Mutating an antibody Fv against a DM13 domain-containing protein

The target is a DM13 domain-containing protein from Bacteroidota, possibly a single domain of it: MKTMITFMLASLLLVSCIRENTATEDLMEMAPENAALKFSGNFMQGPYGNNVNGRAEIYEKNGTYTLAFNDGFTISNGPDLYVYVSKEQQPSQFVSLGKLKSVNGGQIYTFTSSVNFDEYKYAVVHCQQYNHLFSYALLEKL

The starting Fv (heavy chain H: and light chain L:, each numbered sequentially; target residues take no prefix): VH: EVQLQESGAELMKPGASVKISCKATGYSLTDSKIEWIKQRPGHSLEWIGEILAGFGDTYYNEKVKGKVTFTADASSNTAYMQLSSLTSEDSAVYYCARKHKADVYWGQGTTLTVSS VL: DIELTQSPATLSVTPGDSVSLSCRASQSVSKYLHWYQQKSHESPRLLIKYASTLQSGIPSRFSGSGSGTDFTLSINSVETEDFGVYFCQQDLSSVKTFGGGTKLDIK

The two are predicted to dock like this:
Amino acid sequence: MKTMITFMLASLLLVSCIRENTATEDLMEMAPENAALKFSGNFMQGPYGNNVNGRAEIYEKNGTYTLAFNDGFTISNGPDLYVYVSKEQQPSQFVSLGKLKSVNGGQIYTFTSSVNFDEYKYAVVHCQQYNHLFSYALLEKL
Amino acid sequence: EVQLQESGAELMKPGASVKISCKATGYSLTDSKIEWIKQRPGHSLEWIGEILAGFGDTYYNEKVKGKVTFTADASSNTAYMQLSSLTSEDSAVYYCARKHKADVYWGQGTTLTVSS
Amino acid sequence: DIELTQSPATLSVTPGDSVSLSCRASQSVSKYLHWYQQKSHESPRLLIKYASTLQSGIPSRFSGSGSGTDFTLSINSVETEDFGVYFCQQDLSSVKTFGGGTKLDIK
């Protein structure tokens, strides 16, 4: 009984210390109904990403912002991928919107932060652990 | 007022190289991307690719891979497109274009003629 | 690449007529379809962006409709200055593509 508990505890610790790659399921999330599209741009391949496709879109409704990736979004997998709205392509001043939900498909990231989109001009997919830029999109005003 | 001024018409021989310029006035080149578009006589517009100023990041249409190189010079506020190993198929009008605040601005076009 | 097919290739009209120009995409481009006008010896001019948004400074006789794969540019009461070639363009993908154009001839 002690040996089995010890093996189980060690297994749990190993799993919790390992950063998993991003999910791969084809997501179908959509921006809120009647939200206003304010900015958009195509994802471009960064130095550490490949198979990059899709568009980033910024929607606004009642002071809430949504960063949406369209249905065609794809990117190569990697550990510790995060989604930012950033002043620069290689992110140094940015707002983190959390972990990338999937490397495939439409997905949304909702936030209420006061972001000046004249300054924060990039949507970014970034490996935080290695500071690796996977992809960016220049958010152009509609 | 944003304006894009392209370099003048070029008459070139096959096998040569040419560099076409696109000078931005009224705002900094580094605030947006510059796109390049080709139009052969009697043909539609063909997107060649784009450059994001600042870091010099480029993206090319696969069809022009190895033919075209984009650069930009922030000090002169000018983007450049170099075409190499010219052939008669490179004879066209070449446009630069830029999005700025919801508007799209086009250069006046540079006519390139490649003949023996 | 996403192919855009425009029809008709040429359209001859009398000033005052109303016309519609078609653009069909080989796969959905959502709303990321734009319309340009090009007059002889001039640079293209943006008319309609995002399928239906009239560009600032463009006369209200121009309008756009559609989404997905089928798009229409409409000109209500054509004027003599509307002579030229009309191109659709998509930028849903990172590789932008243009249609083959519709030439509008004024009779």
């Amino acid at each position: 009984m002690k040996t089995m508990i010890t093996f189980m505890l060690a297994s749990l610790l190993l799993v919790s210390c390992i950063r998993e790659n991003t999910a791969t399921e084809d997501l179908m999330e959509m921006a809120p109904e009647n939200a206003a599209l304010k900015f958009s741009g195509n994802f471009m391949q960064g130095p550490y990403g490949n198979n990059v496709n899709g568009r980033a879109e910024i929607y606004e409704k009642n002071g809430t912002y949504t960063l949406a990736f369209n249905d065609g979004f794809t990117i190569s997998n990697g550990p510790d991928l995060y989604v930012y709205v950033s002043k620069e392509q290689q992110p140094s001043q940015f707002v983190s919107l959390g972990k990338l939900k999937s490397v495939n498909g439409g997905q949304i990231y909702t936030f209420t932060s006061s972001v000046n989109f004249d300054e924060y001009k990039y949507a970014v997919v970034h490996c935080q652990q290695y500071n690796h830029l996977f992809s960016y999109a220049l958010l152009e005003k509609l | 007022e944003v304006q894009l001024q392209e370099s003048g018409a070029e008459l070139m021989k096959p096998g040569a190289s040419v560099k076409i310029s696109c000078k931005a006035t009224g705002y900094s080149l580094t605030d947006s991307k510059i796109e390049w578009i080709k139009q052969r006589p009697g043909h539609s517009l063909e997107w060649i690719g784009e450059i994001l100023a600042g870091f010099g990041d480029t993206y090319y249409n696969e069809k022009v891979k190895g033919k075209v190189t984009f650069t930009a010079d922030a000090s002169s506020n000018t983007a450049y497109m170099q075409l190499s190993s010219l052939t008669s198929e490179d004879s066209a009008v070449y446009y630069c274009a830029r999005k700025h605040k919801a508007d799209v601005y086009w250069g006046q076009g540079t006519t390139l003629t490649v003949s023996s | 690449d996403i192919e855009l097919t425009q029809s008709p290739a040429t359209l001859s009209v009398t000033p005052g007529d109303s016309v519609s120009l078609s653009c069909r995409a080989s796969q959905s481009v959502s709303k990321y379809l734009h319309w340009y006008q090009q007059k002889s010896h001039e640079s293209p001019r943006l008319l309609i962006k995002y399928a239906s948004t009239l560009q600032s400074g463009i006369p209200s006789r121009f309008s756009g409709s559609g989404s997905g794969t089928d798009f229409t540019l409409s000109i209500n009461s054509v004027e003599t200055e509307d002579f030229g070639v009309y191109f659709c363009q998509q930028d849903l993908s990172s590789v932008k593509t243009f249609g083959g154009g519709t030439k509008l001839d004024i009779k």

All structures and binding outcomes here are computed predictions, and none has been measured.

1. Would H:K33→H + L:Y32→W leave the Fv binding any differently from its parent, the starting design? Yes, it is predicted to bind far more weakly. In the parent, H:K33 in CDR-H1 forms a salt bridge with E140, while L:Y32 in CDR-L1 lies against R55 and hydrogen-bonds to E57. Histidine is shorter than lysine and mostly uncharged, and tryptophan is bulkier than tyrosine and lacks its hydroxyl. Either could do harm, but the variant cannot be placed reliably on the target, and this trial does not separate the two.

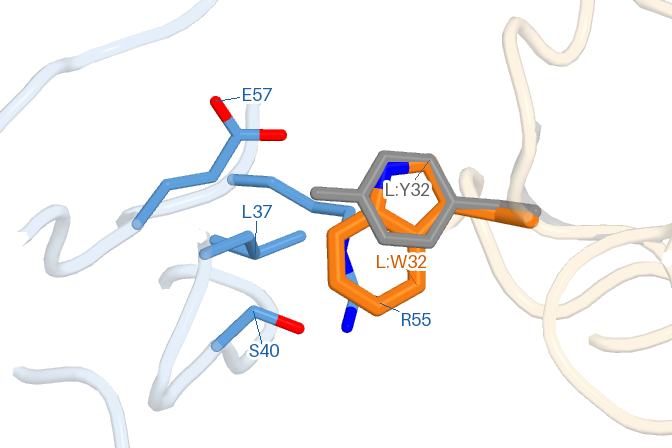
L:Y32→W overlaid on the parent's pose near target L37, S40, R55 and E57, with the old side chain gray, the new one orange and target residues blue. These views use one predicted model apiece and draw its polar contacts as dashes; the text follows the consensus of the predictions, so the two can differ.

2. Could L:D91→Q cost the binder some of its grip? Yes, the modelled grip loosens greatly. L:D91 in CDR-L3 makes a backbone hydrogen bond to R55. Glutamine has the same backbone, so that bond alone does not explain why the variant finds no dependable pose. One inference is that a negative charge near the positive R55 helps seat the loop.

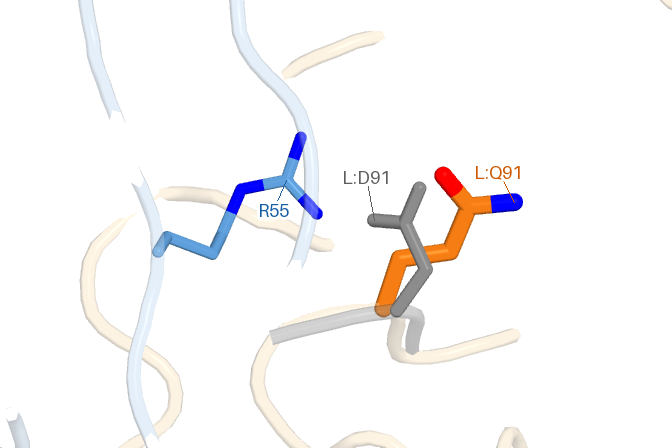
L:D91→Q overlaid on the parent's pose beside target R55.

3. How, does L:S94→D change binding? It sharply erodes predicted binding. The small serine in CDR-L3 rests against M44, and with aspartate there the arrangement of the complex becomes uncertain. A carboxylate is costly to strip of water, which may make it a poor neighbour for a nonpolar methionine.

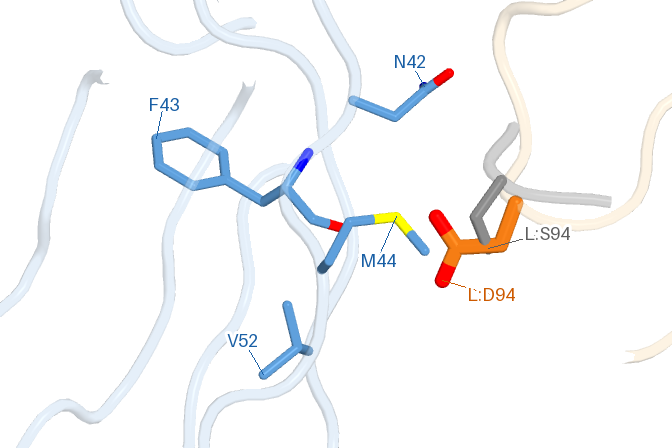
L:S94→D overlaid on the parent's pose among target N42, F43, M44 and V52.

4. Does H:K101→N + L:S94→N tend to improve or spoil binding? It improves computed binding, and this variant becomes the parent. Position H:101 in CDR-H3 has no persistent target contact with either side chain. L:N94 sits against N42 where the serine met M44, and L:Y32 gains contact with S40. Asparagine is about the size of aspartate but neutral, and its amide may suit this polar patch. Since the mutations arrive together, neither can claim the gain alone.

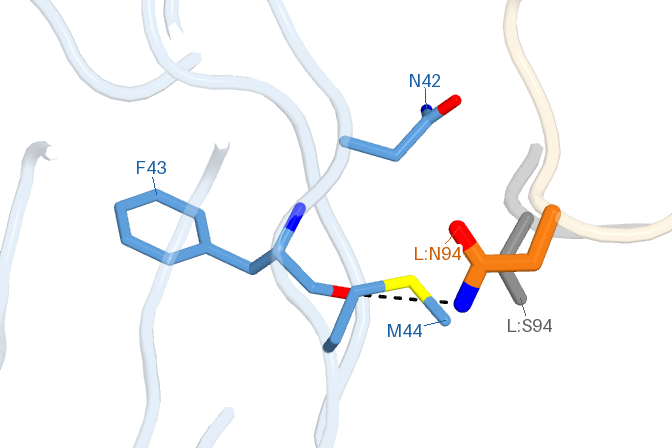
L:S94→N with target N42, F43 and M44.

5. Would H:K33→G strengthen the binder's hold? No, the predicted hold is much weaker, and no trustworthy pose emerges. Glycine removes the side chain that pairs with E140 and also makes the backbone more flexible. The loss could reflect the missing charge, poorer support for the neighbouring loops, or both.

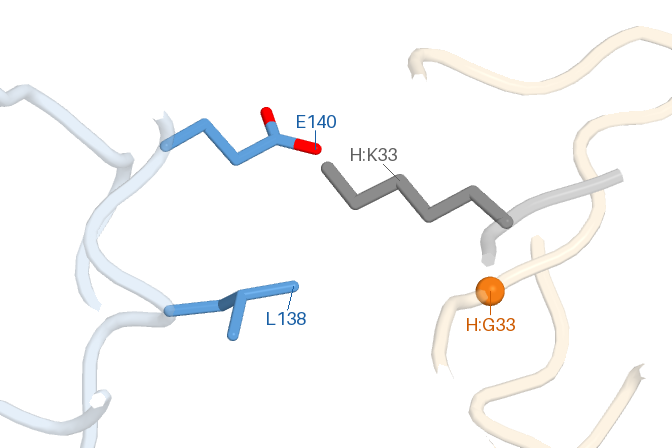
H:K33→G with target L138 and E140.

6. What does L:Y32→W by itself do to the strength of the complex? It weakens the modelled complex severely. In this parent, the tyrosine both nestles against and hydrogen-bonds to S40, R55 and E57, all on target strands. The tryptophan variant has no clear placement, plausibly because a larger ring without a hydroxyl cannot reproduce that fit. This mutation could therefore account for the loss in trial 1, though that does not clear H:K33→H.

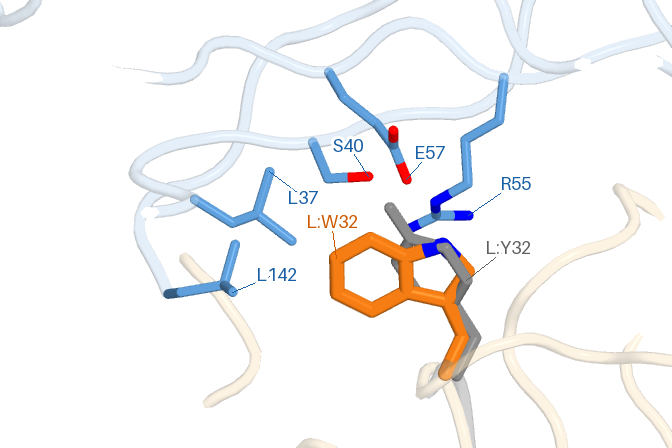
L:Y32→W overlaid on the parent's pose near target L37, S40, R55, E57 and L142.

7. Would H:N101→Y + L:Y50→F make the Fv bind any differently from the parent? Yes, it is expected to bind far more weakly, with its position on the target left in doubt. H:N101 has no lasting contact in the parent, and L:Y50 in CDR-L2 leans on L142. Phenylalanine keeps that ring but drops the hydroxyl, while tyrosine adds considerable bulk to CDR-H3. Crowding or the lost polar group might be responsible, and the trial cannot tell which.

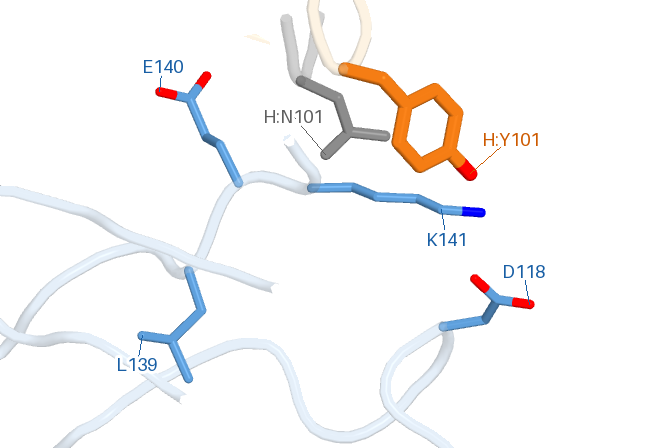
H:N101→Y overlaid on the parent's pose near target D118, L139, E140 and K141.

8. Could L:N94→G cost the binder some grip? Yes, the predicted grip loosens. Asparagine lies against N42, whereas glycine only grazes N53. The neighbouring L:S93 gains a hydrogen bond to N53 and contact with G54, but L:L92 and L:K96 both lose their hydrogen bonds to N42. This suggests that the side chain at L:94 helps keep the rest of CDR-L3 aligned on N42.

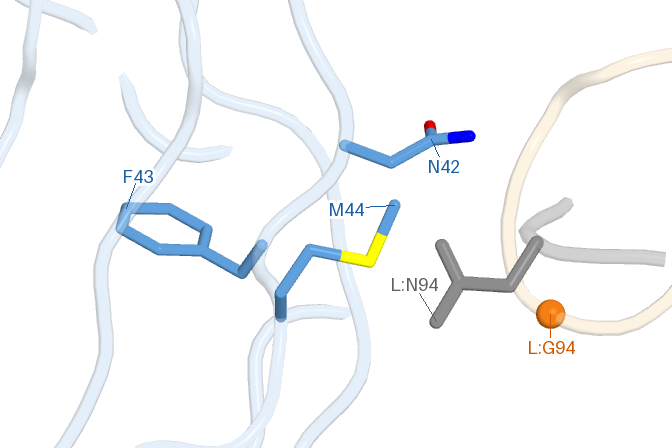
L:N94→G with target N42, F43 and M44.

9. How, briefly, does L:L92→R alter binding? It erodes computed binding heavily. Leucine's backbone hydrogen bond to N42 gives way to a salt bridge between the arginine and D71. L:K31 leaves L37, gaining a salt bridge with E57 and a hydrogen bond to the target's Y59. Meanwhile H:Y59 loses contact with M44, L:Y32 loses its hydrogen bond to S40, and H:K99 comes close to the equally positive R55. The new charge pairs apparently fail to repay the disturbance across the interface.

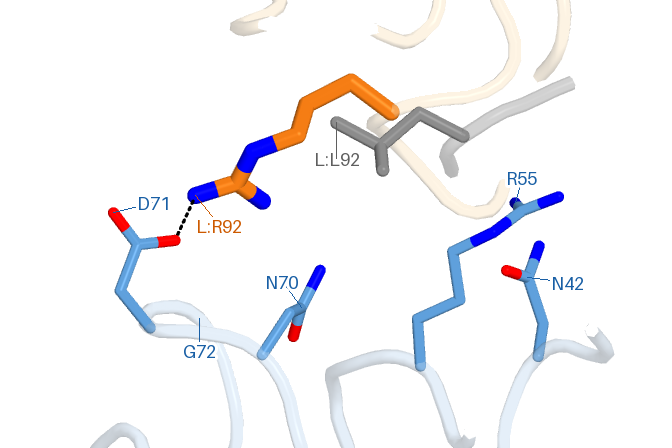
L:L92→R with target N42, R55, N70, D71 and G72.

10. Is H:N101→G likely to improve binding or spoil it? It is predicted to spoil it badly, leaving no reliable pose. The parent's contacts do not explain this, because H:N101 has no steady partner on the target. Perhaps glycine lets CDR-H3 stray from a useful shape.

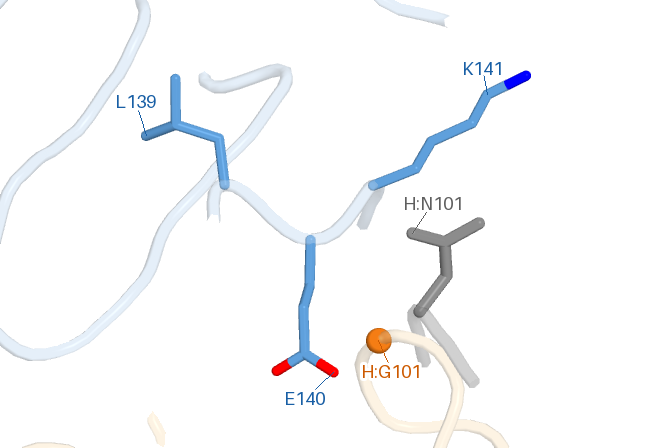
H:N101→G overlaid on the parent's pose near target L139, E140 and K141.

11. Would L:D91→K strengthen the grip on the target? No, it weakens the modelled grip. The Fv adopts a different pose, in which the lysine lies against D26 and the two share a hydrogen bond between their backbones, replacing the bond to R55. A positive charge is probably unwelcome beside that arginine. Together with trial 2, this suggests that the parent's pose depends on the aspartate.

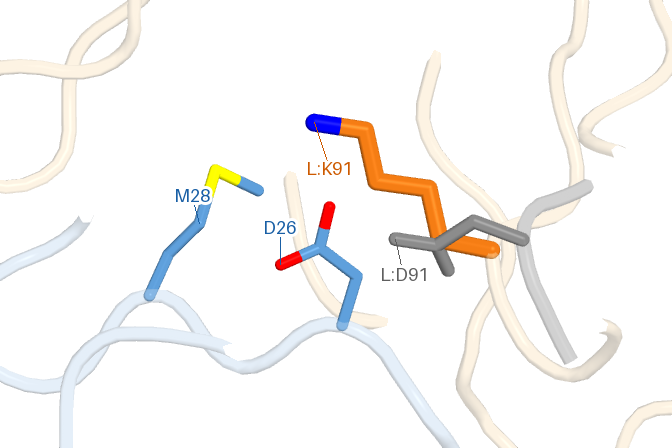
L:D91→K with target D26 and M28, the parent overlaid on the variant's pose.

12. What does L:L92→Y do to the strength of the complex? It strengthens the predicted complex, and the mutation is carried forward. Tyrosine keeps the backbone hydrogen bond to N42 and adds another to R55. It also rests against R55 and hydrogen-bonds to N70. A neutral ring with a polar tip seems to suit this site, offering the arginine a flat surface while reaching a partner that leucine's side chain cannot bond with.

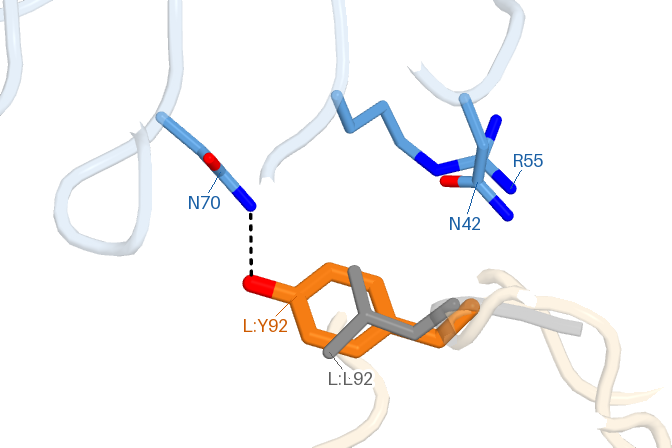
L:L92→Y with target N42, R55 and N70.

13. Would L:Y32→Q + L:N94→H leave binding any different from the new parent's? Yes, computed binding is far weaker, and the variant has no convincing placement. In the parent, L:Y32 contacts S40, R55 and E57, with hydrogen bonds to S40 and E57, while L:N94 touches and hydrogen-bonds to N42. Glutamine gives up the aromatic surface, and histidine puts a larger ring where a compact amide fits. Either or both may cause the loss.

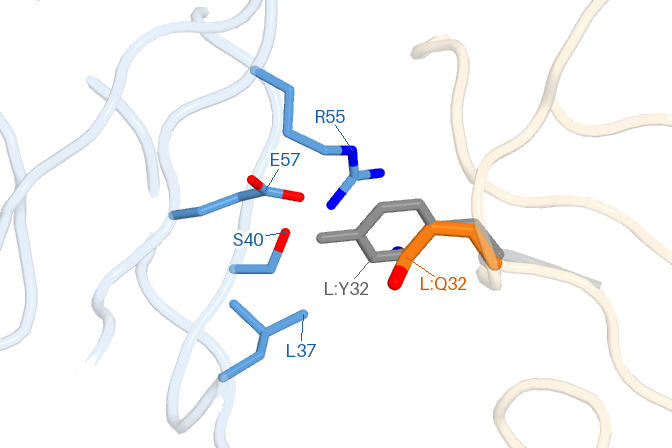
L:Y32→Q overlaid on the parent's pose near target L37, S40, R55 and E57.

14. Could L:S93→L cost the binder some of its hold? No, the predicted hold tightens, and this variant becomes the parent. Serine only brushes N42, whereas leucine settles against G72, where the absence of a side chain may leave room for it. Elsewhere, L:D91 gains a salt bridge with R55, H:Y59 hydrogen-bonds to the backbone of V52, and the H:N101 backbone bonds to E140. L:Y92 loses its backbone bonds to N42 and R55, and H:K33 loses its salt bridge with E140. The benefit thus seems to involve a wider adjustment, in which that salt bridge is dispensable.

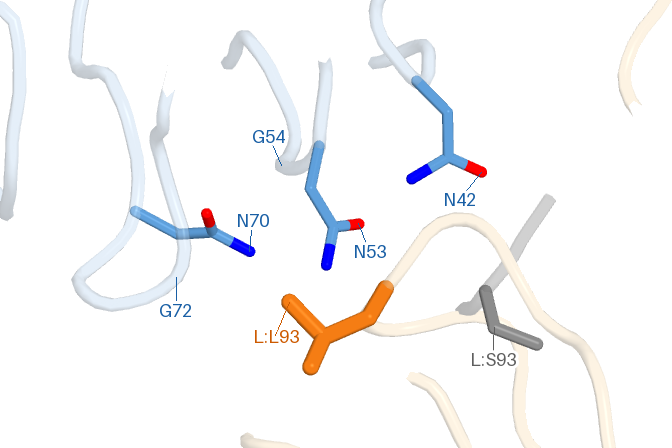
L:S93→L with target N42, N53, G54, N70 and G72.

15. How, in short, does H:D57→S change binding? It leaves predicted binding about as it is, and the parent keeps its aspartate. H:D57 in CDR-H2 both touches and hydrogen-bonds to Y136. Serine retains the hydrogen bond without the packing, which suggests that a small polar group suffices here and the charge adds little.

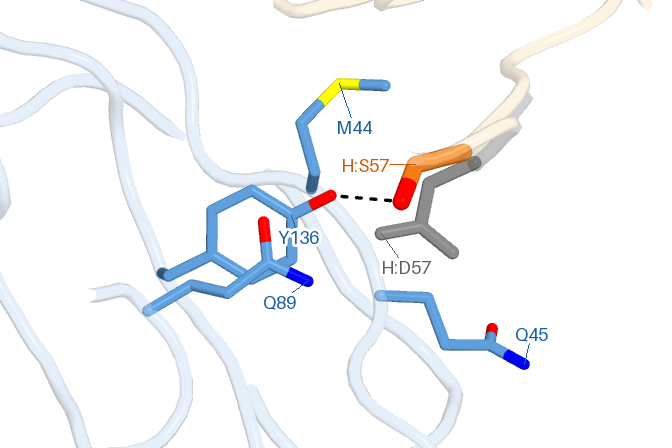
H:D57→S with target M44, Q45, Q89 and Y136.

The best design comes from trial 14 and carries H:K101→N + L:L92→Y + L:S93→L + L:S94→N. It is predicted to bind far better than the starting Fv, with a confidently modelled interface.

Its sequence is: VH: EVQLQESGAELMKPGASVKISCKATGYSLTDSKIEWIKQRPGHSLEWIGEILAGFGDTYYNEKVKGKVTFTADASSNTAYMQLSSLTSEDSAVYYCARKHNADVYWGQGTTLTVSS VL: DIELTQSPATLSVTPGDSVSLSCRASQSVSKYLHWYQQKSHESPRLLIKYASTLQSGIPSRFSGSGSGTDFTLSINSVETEDFGVYFCQQDYLNVKTFGGGTKLDIK

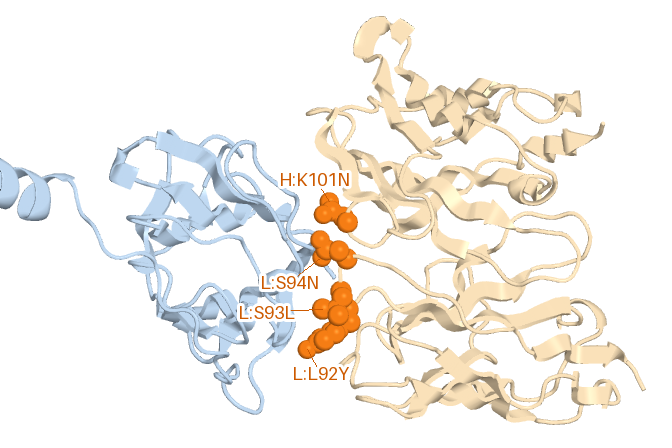
The whole final complex, with the target pale blue, the binder pale orange and the side chains that differ from the start as orange spheres.

What, then, does this target want from a binder? The predictions favor a light chain fitted closely around N42 and R55. They favor tyrosine at L:32, to meet S40, R55 and E57, and aspartate at L:91, to pair with R55. Further along CDR-L3, they prefer tyrosine at L:92, which ends up engaging N70 and D71, and the nonpolar leucine at L:93 against G72. At L:94 they prefer a compact, neutral amide, which lies against N42 and N53 and hydrogen-bonds to the backbones of F43 and G54. L:K96 adds a hydrogen bond to N42.

On the heavy chain, the predictions favor asparagine at H:101, beside E140 and K141, and accept aspartate or serine at H:57 as a partner for Y136. H:L52 and H:F55 also cover Y136, H:Y59 bonds to the V52 backbone, and H:A102 and L:Y50 contact L142, although no trial tests these residues individually.

The predictions disfavor glycine at H:33, H:101 or L:94, tryptophan at L:32, glutamine or lysine at L:91, arginine at L:92 and aspartate at L:94. On this surface, the modelled gains come from neutral side chains, while every mutation that introduces a charged residue into CDR-L3 lowers predicted binding.